A tyrosine on one helix of CymR, an HTH-type transcriptional regulator from Bacillota, lay against two helices of the starting design, a 74-residue minibinder. The rest of the site was largely polar, with a second tyrosine and several basic side chains. All the structures and outcomes here were computed predictions, and none was tested at the bench.

Target: MKISTKGRYGLMLMVDLAAGDGKTPTSLKTVAERQSLSEHYLEQLIAPLRNAGLVKSIRGAYGGYILARPKTEITVKDIILTLEGPLTLVDQDVEDGLDELWDRLRQAILSVMESVTLQDLVDMKHRSEGTYMFYI

Starting binder: SENFFDEIYERYQDQMTEADKAEFDRLYQKYLANGGRVTEDDEDAVLAFMAKRGFNVSFDEVEEIFRRYKRAQQ

The two are predicted to dock like this:
């Protein structure tokens, strides 16, 4: 199983928004500059995240995006399932008699994703900022 | 279009600089070196290439194109 580019950049976008004070909106232009990604790509990521209630837009001259929920309550599972849809480990038309095994593996991965919050990701980034940039 | 890379190039080459075309060709040569069988790593590399360059592209469409060629090679 592999996390796609969409999932990876979605996590980067959410971590960028979460690294602030939670009150000051961040523009997608600012995120694009920080992450070396196109603003157009970030616009395609932010729409489903907003529709899922993970971020909200703030209007005005100092507008942008903020988290819609506390970063201690947003999980990696929330972000990944919003952007990737249901997790699958084997092709859906495979009939090998091992459905229980694949379901147990899928649930174990989802359990890990649910146990990791956006706050935890911010903390991981801060701990690693001596050698590698999470955002490059 | 003969493959995933050929179809992507046909659709988006007008948005590519000469440097973009050189980098896209590098990705294509890696695919050829892997026996011309498209993989999720190829999809990821093309999406990352596009996400960094501001192409006017639907990334869901690129993913759908990939799925079509991935399925056809099985």
């Amino acid at each position: 199983m592999k996390i796609s580019t969409k999932g990876r950049y979605g996590l980067m976008l959410m971590v960028d928004l979460a690294a602030g004070d939670g009150k000051t909106p961040t523009s997608l232009k600012t995120v694009a500059e920080r992450q070396s990604l196109s603003e157009h790509y970030l616009e395609q990521l932010i729409a489903p995240l907003r529709n899922a209630g993970l971020v909200k837009s703030i209007r005005g001259a100092y507008g942008g995006y903020i988290l819609a929920r506390p970063k201690t309550e947003i999980t990696v599972k929330d972000i990944i399932l919003t952007l990737e849809g249901p997790l699958t480990l084997v092709d859906q038309d495979v009939e090998d008699g091992l459905d229980e095994l694949w379901d147990r593996l899928r649930q174990a991965i989802l359990s890990v994703m649910e146990s990791v919050t956006l706050q935890d990701l911010v903390d991981m980034k801060h701990r690693s900022e001596g050698t590698y940039m999470f955002y490059i | 279009s003969e493959n995933f890379f050929d179809e992507i190039y046909e659709r988006y080459q007008d948005q590519m600089t000469e440097a973009d075309k050189a980098e896209f060709d590098r990705l294509y040569q890696k695919y050829l070196a892997n026996g011309g069988r498209v993989t999720e790593d190829d999809e990821d590399a093309v999406l990352a290439f596009m996400a960094k360059r501001g192409f006017n592209v639907s990334f869901d469409e690129v993913e759908e194109i990939f799925r079509r060629y991935k399925r056809a090679q099985q």

From the binder's third helix, D41 and D44 met target K2, D44 and L47 lay against target T5, and A51 touched target Y9, S38 and Y41. In the following loop, the backbone of V57 hydrogen-bonded to target H40 and Q44. From the fourth helix, F59 rested on target Y41 and Q44, and D60 paired with target K6.

The first step, F55L, replaced a loop phenylalanine that only grazed target H40. Predicted binding came out about equal to that of the starting design, which was retained. The leucine was just as peripheral. Binder A48, N56 and F59 picked up contacts with target T5, H40 and K6, while L47 and D60 lost theirs, perhaps an even trade.

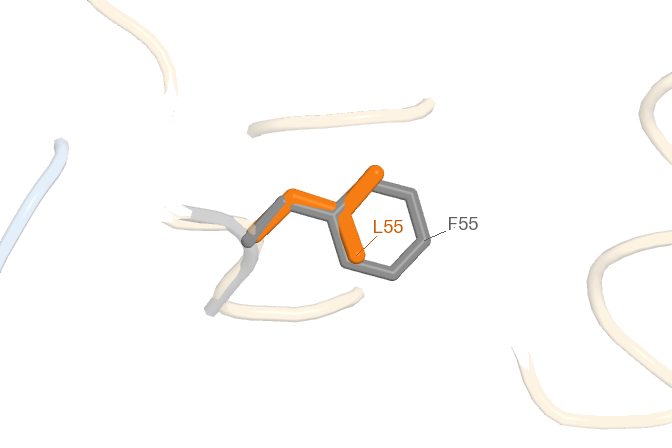
F55L, with the old side chain gray and the new one orange; target residues, blue in close-ups, are too distant to appear here. In every panel, a dashed line is a polar contact in that particular model; the discussion ignores those that don't recur across predictions.

A48D put a carboxylate on the third helix, where alanine had brushed target T5 and Y9. The variant showed essentially no change in predicted affinity and was set aside. It could not be placed reliably on the target, so the aspartate's contacts were unknown.

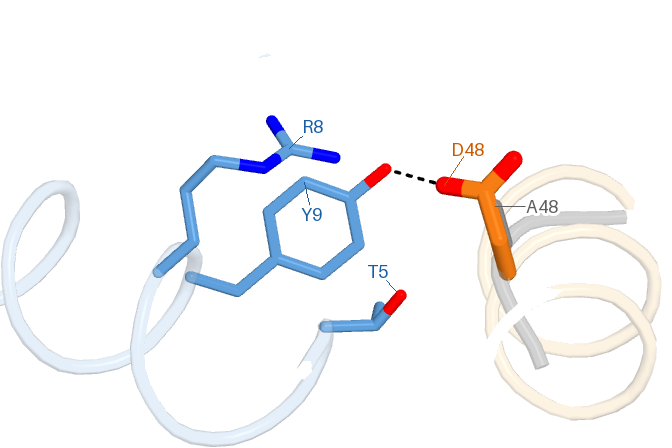
A48D beside target T5, R8 and Y9.

D44M replaced the aspartate that leaned on target K2 and hydrogen-bonded to target T5. In the model, it seemed to disfavor complex formation. The binder's position was uncertain, but methionine has no carboxylate to offer the T5 backbone or the nearby lysine, a likely cost.

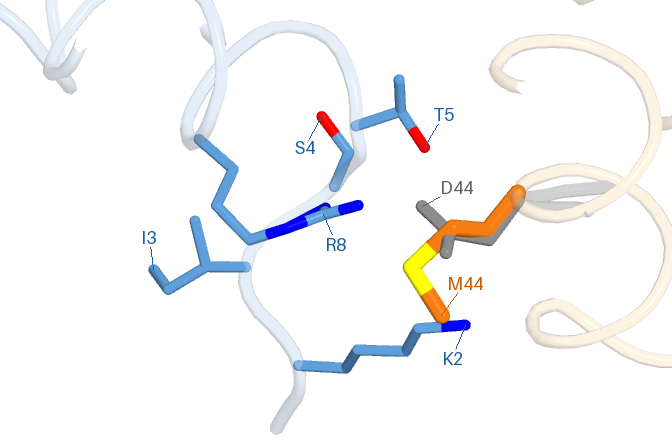
D44M laid onto the earlier design's pose, with target K2, S4, T5 and R8.

D60W exchanged the fourth helix's salt-bridge partner for target K6 for a bulky indole. It weakened predicted binding, and no dependable pose emerged. The same bridge had vanished harmlessly with F55L, so I suspected the tryptophan itself more than the missing ion pair.

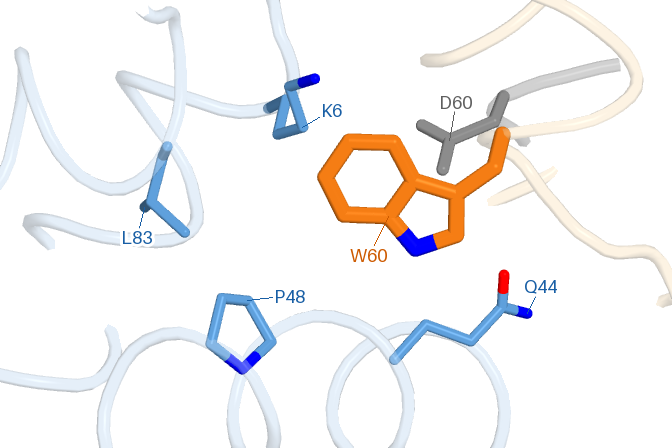
D60W with target K6, Q44, P48 and L83.

A48I/G54Y enlarged both the alanine near target T5 and Y9 and a loop glycine that skimmed target S38. Computed affinity fell. The complex was too uncertain to read contacts from, and although crowding was plausible, either substitution could have been responsible.

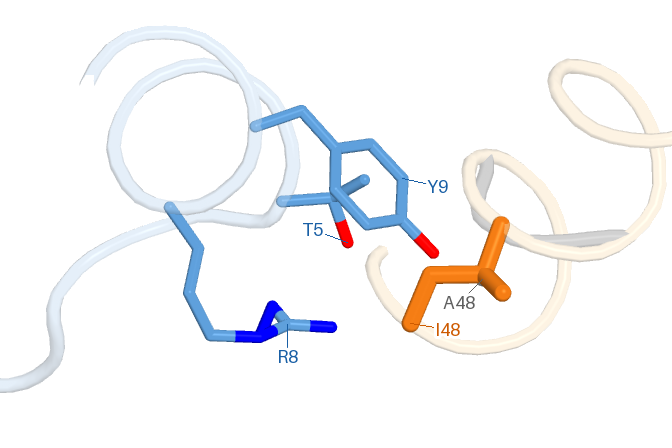
A48I laid onto the earlier design's pose, near target T5, R8 and Y9.

L47V shortened the third-helix leucine that rested on target T5. The modelled complex appeared more stable, and this became the best design so far. Valine made only glancing contact with target T5 and Y41, and binder A51 stopped packing against target Y9. A smaller side chain may have let the helix seat more comfortably, but the contacts did not explain the gain.

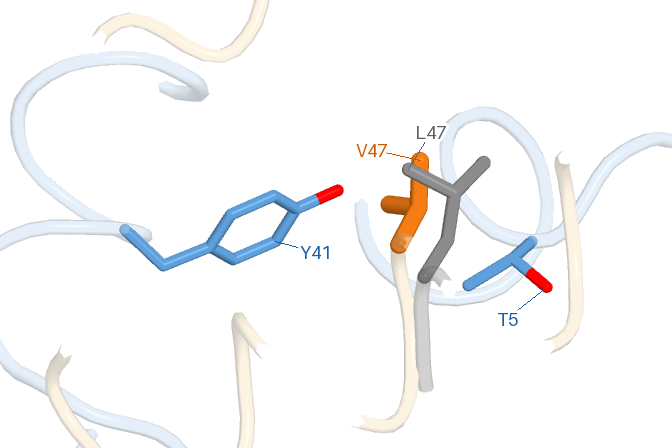
L47V with target T5 and Y41.

On the V47 background, A48D again replaced the alanine lying at the edge of target T5 and Y9. Predicted binding came out stronger than for the best design so far, and the substitution was kept. D48 lay against target Y9 and hydrogen-bonded to it, carboxylate and phenol being natural partners. Since the same change had done nothing alongside L47, its benefit apparently depended on the neighboring valine.

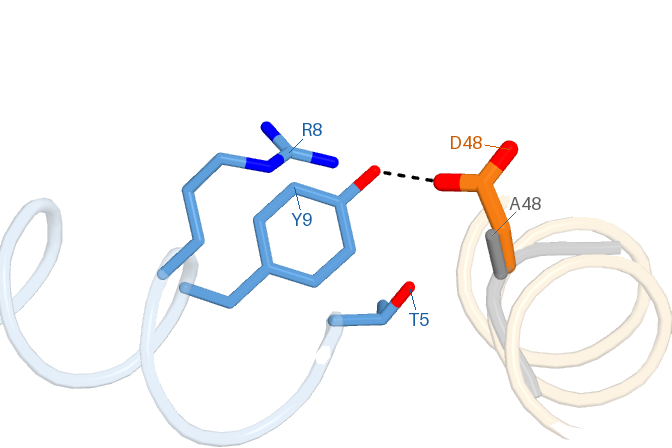
A48D with target T5, R8 and Y9.

G54P put a proline in the loop, where glycine had lightly touched target S38. The binder showed a gain in predicted affinity, and P54 was carried forward. Contact with S38 remained slight, while binder F59 gained packing against target Q44 relative to the preceding design. Proline restricts the backbone, so it may have held the loop in a shape suited to binding.

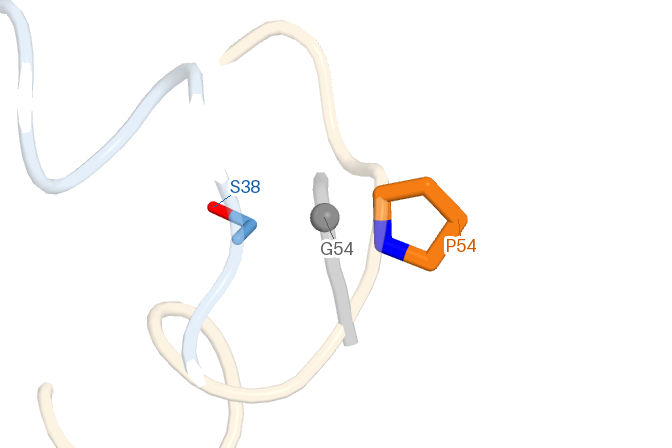
G54P next to target S38.

D44Y removed an aspartate that by now formed a salt bridge with target K2, lay against target S4 and T5, and hydrogen-bonded with T5. The substitution seemed to strongly disfavor complex formation in the model. Tyrosine touched target T5 and R8 and hydrogen-bonded to R8, but the original polar contacts were gone. New links from binder N56 to target H40 and from D60 to target K6 did not compensate. Together with D44M, this suggested that the spot called for a short, charged hydrogen-bond acceptor.

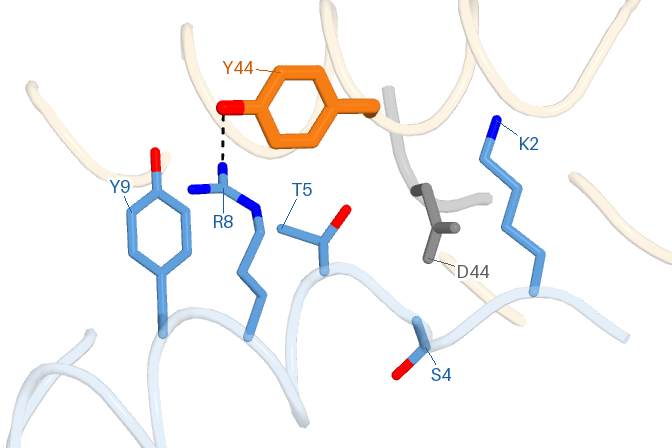
D44Y among target K2, S4, T5, R8 and Y9.

E43L changed a third-helix glutamate that had no lasting contact with the target. It had no appreciable effect on predicted binding and was not kept. Leucine found no partner either, presumably because this position faced away from the site.

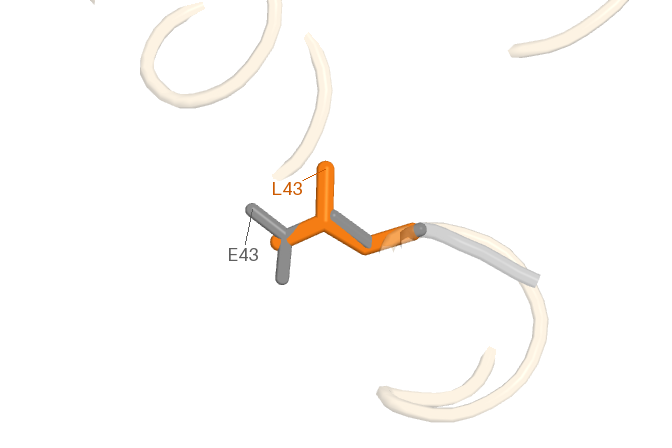
E43L, with no target residue near enough to draw.

A51W/K52N altered two neighbors in the third helix. A51 had been lying against target Y41 with its backbone bonded to target S38, while K52 loosely approached target Y9, S36, L37 and S38. Computed affinity fell sharply, and the binder had no trustworthy placement. Tryptophan might not have fitted where the two backbones met, but this step could not separate its effect from the asparagine's.

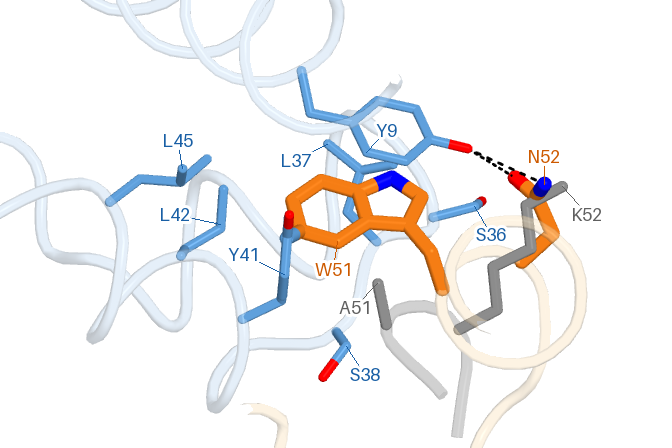
A51W/K52N with target residues including Y9, S36, L37, S38 and Y41.

D25N/F55L combined a change at a second-helix aspartate, which had no steady target partner, with one at the loop phenylalanine that grazed target H40. The modelled complex appeared more stable than the best design so far, and both were kept. N25 stayed off the interface, L55 still just reached H40, and binder N56 gained a hydrogen bond to that histidine. That bond had also appeared with F55L in the starting design, without benefit, so the contacts gave no clear explanation and neither substitution could take the credit alone.

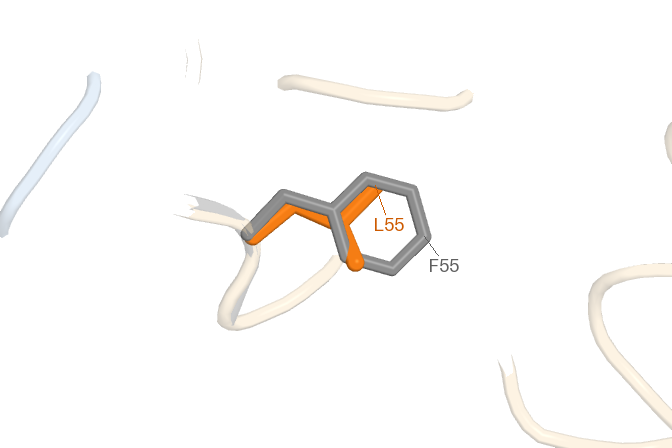
F55L, with no target residue within drawing range.

D14S replaced a first-helix aspartate that made no persistent target contact. Predicted binding came out about level with the best design so far, so D14 stayed. Serine likewise engaged nothing on the target, which probably explained the indifference.

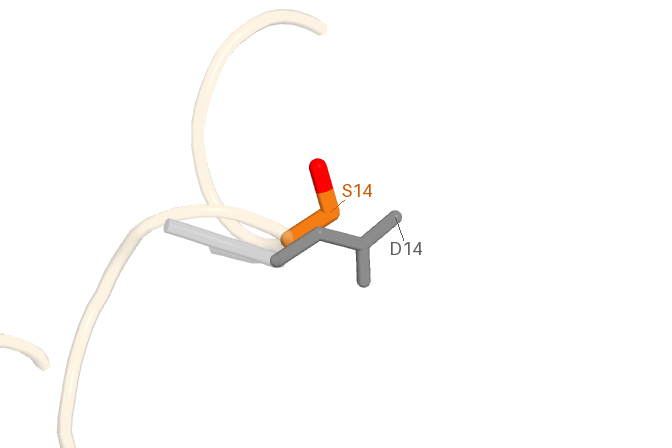
D14S, with no target residue close enough to show.

V38L lengthened a binder loop residue outside the interface. The variant showed no real change in expected affinity and was dropped. Leucine made no steady contact either, so the extra carbon apparently had nothing on the target to cover.

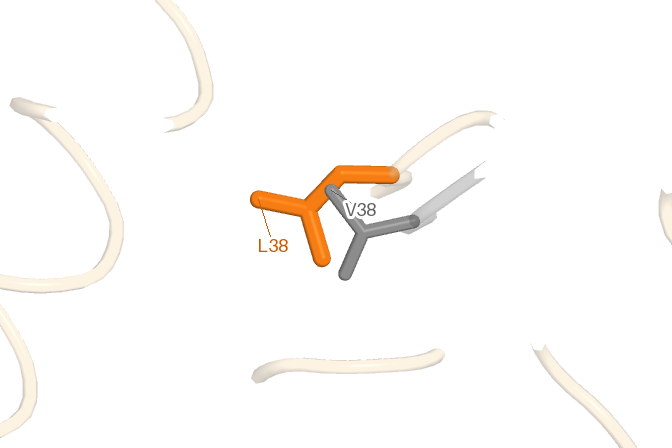
V38L, with the target too far away to be drawn.

F59I swapped the fourth-helix ring resting on target Y41 and Q44 for a branched aliphatic side chain. In the prediction, this seemed to disfavor complex formation. Isoleucine kept both partners and the backbone hydrogen bond to Q44. Elsewhere, packing against target Y9 passed from binder D48 to A51, and the backbone of binder R53 bonded to target S38. A flat ring probably covered this surface better, though the shift at Y9 may also have mattered.

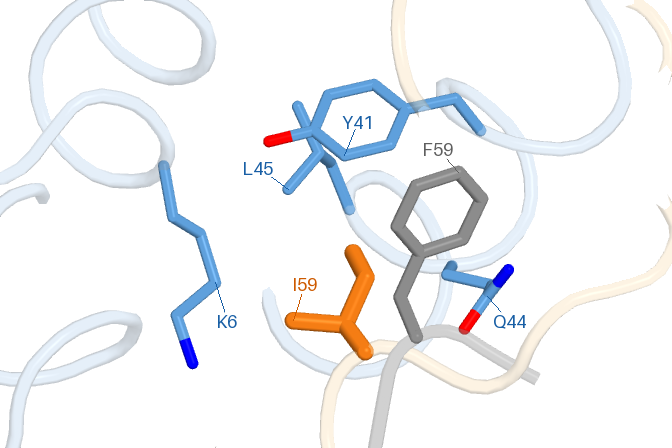
F59I with target K6, Y41, Q44 and L45.

A51L enlarged the alanine that sat against target Y41 and shared a backbone-to-backbone hydrogen bond with target S38. It greatly weakened predicted binding. Leucine preserved both contacts and reached target Y9, but binder D48 lost its packing there. I inferred that the added bulk intruded on an already snug fit.

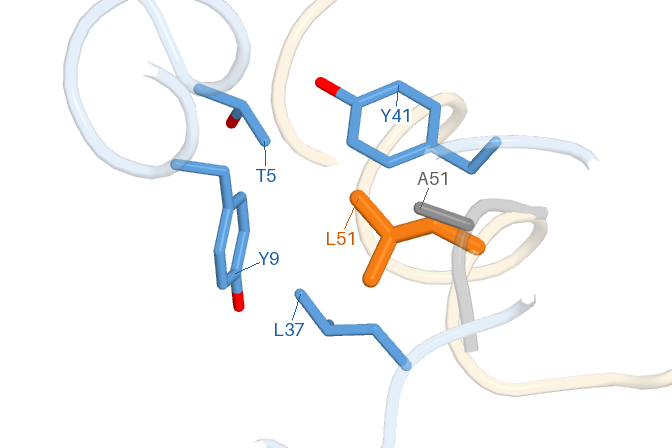
A51L amid target T5, Y9, L37 and Y41.

A51Y put an aromatic ring in place of the same alanine, beside target S38 and Y41. Computed affinity fell steeply, and no reliable pose was obtained. As with leucine and the tryptophan-containing pair, lack of room was the simplest reading.

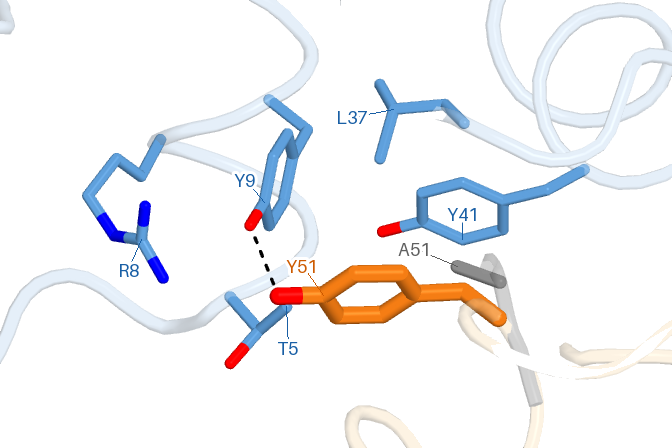
A51Y with target T5, R8, Y9, L37 and Y41.

The best design overall carried D25N/L47V/A48D/G54P/F55L. It was predicted to bind far better than the starting design, through a confidently modelled interface.

Final binder: SENFFDEIYERYQDQMTEADKAEFNRLYQKYLANGGRVTEDDEDAVVDFMAKRPLNVSFDEVEEIFRRYKRAQQ

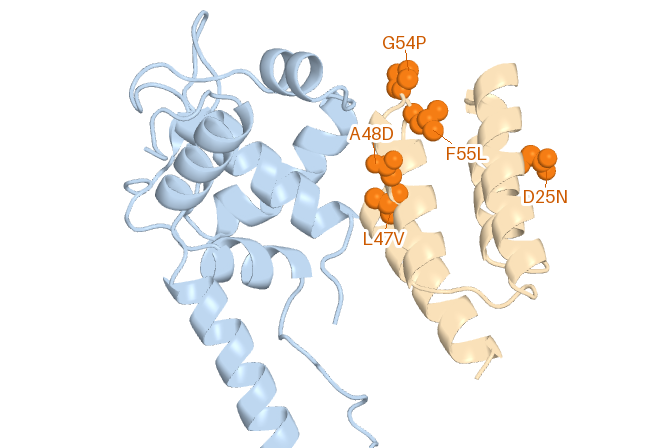
The whole final complex, with the target pale blue, the binder pale orange and the side chains that differ from the start as orange spheres.

The predictions favored a binder that met CymR with its third helix, the following loop and its fourth helix. Acidic side chains suited the target's N-terminal region: binder D41 and D44 paired with target K2, D44 also held target S4 and T5, D48 bonded to target Y9, and E63 ended up as the partner of target K6. Target Y41 was best served by a small alanine at binder position 51 and an aromatic ring at 59, while binder N56 and the backbones of A51, V57 and F59 supplied hydrogen bonds across target S38, H40 and Q44. Valine at 47 and proline at 54 were preferred, possibly for fit and loop shape, whereas single substitutions away from the interface made little difference. The changes to avoid were large uncharged residues in place of binder D44, tryptophan at 60, loss of the ring at 59 and, most consistently, added bulk at 51.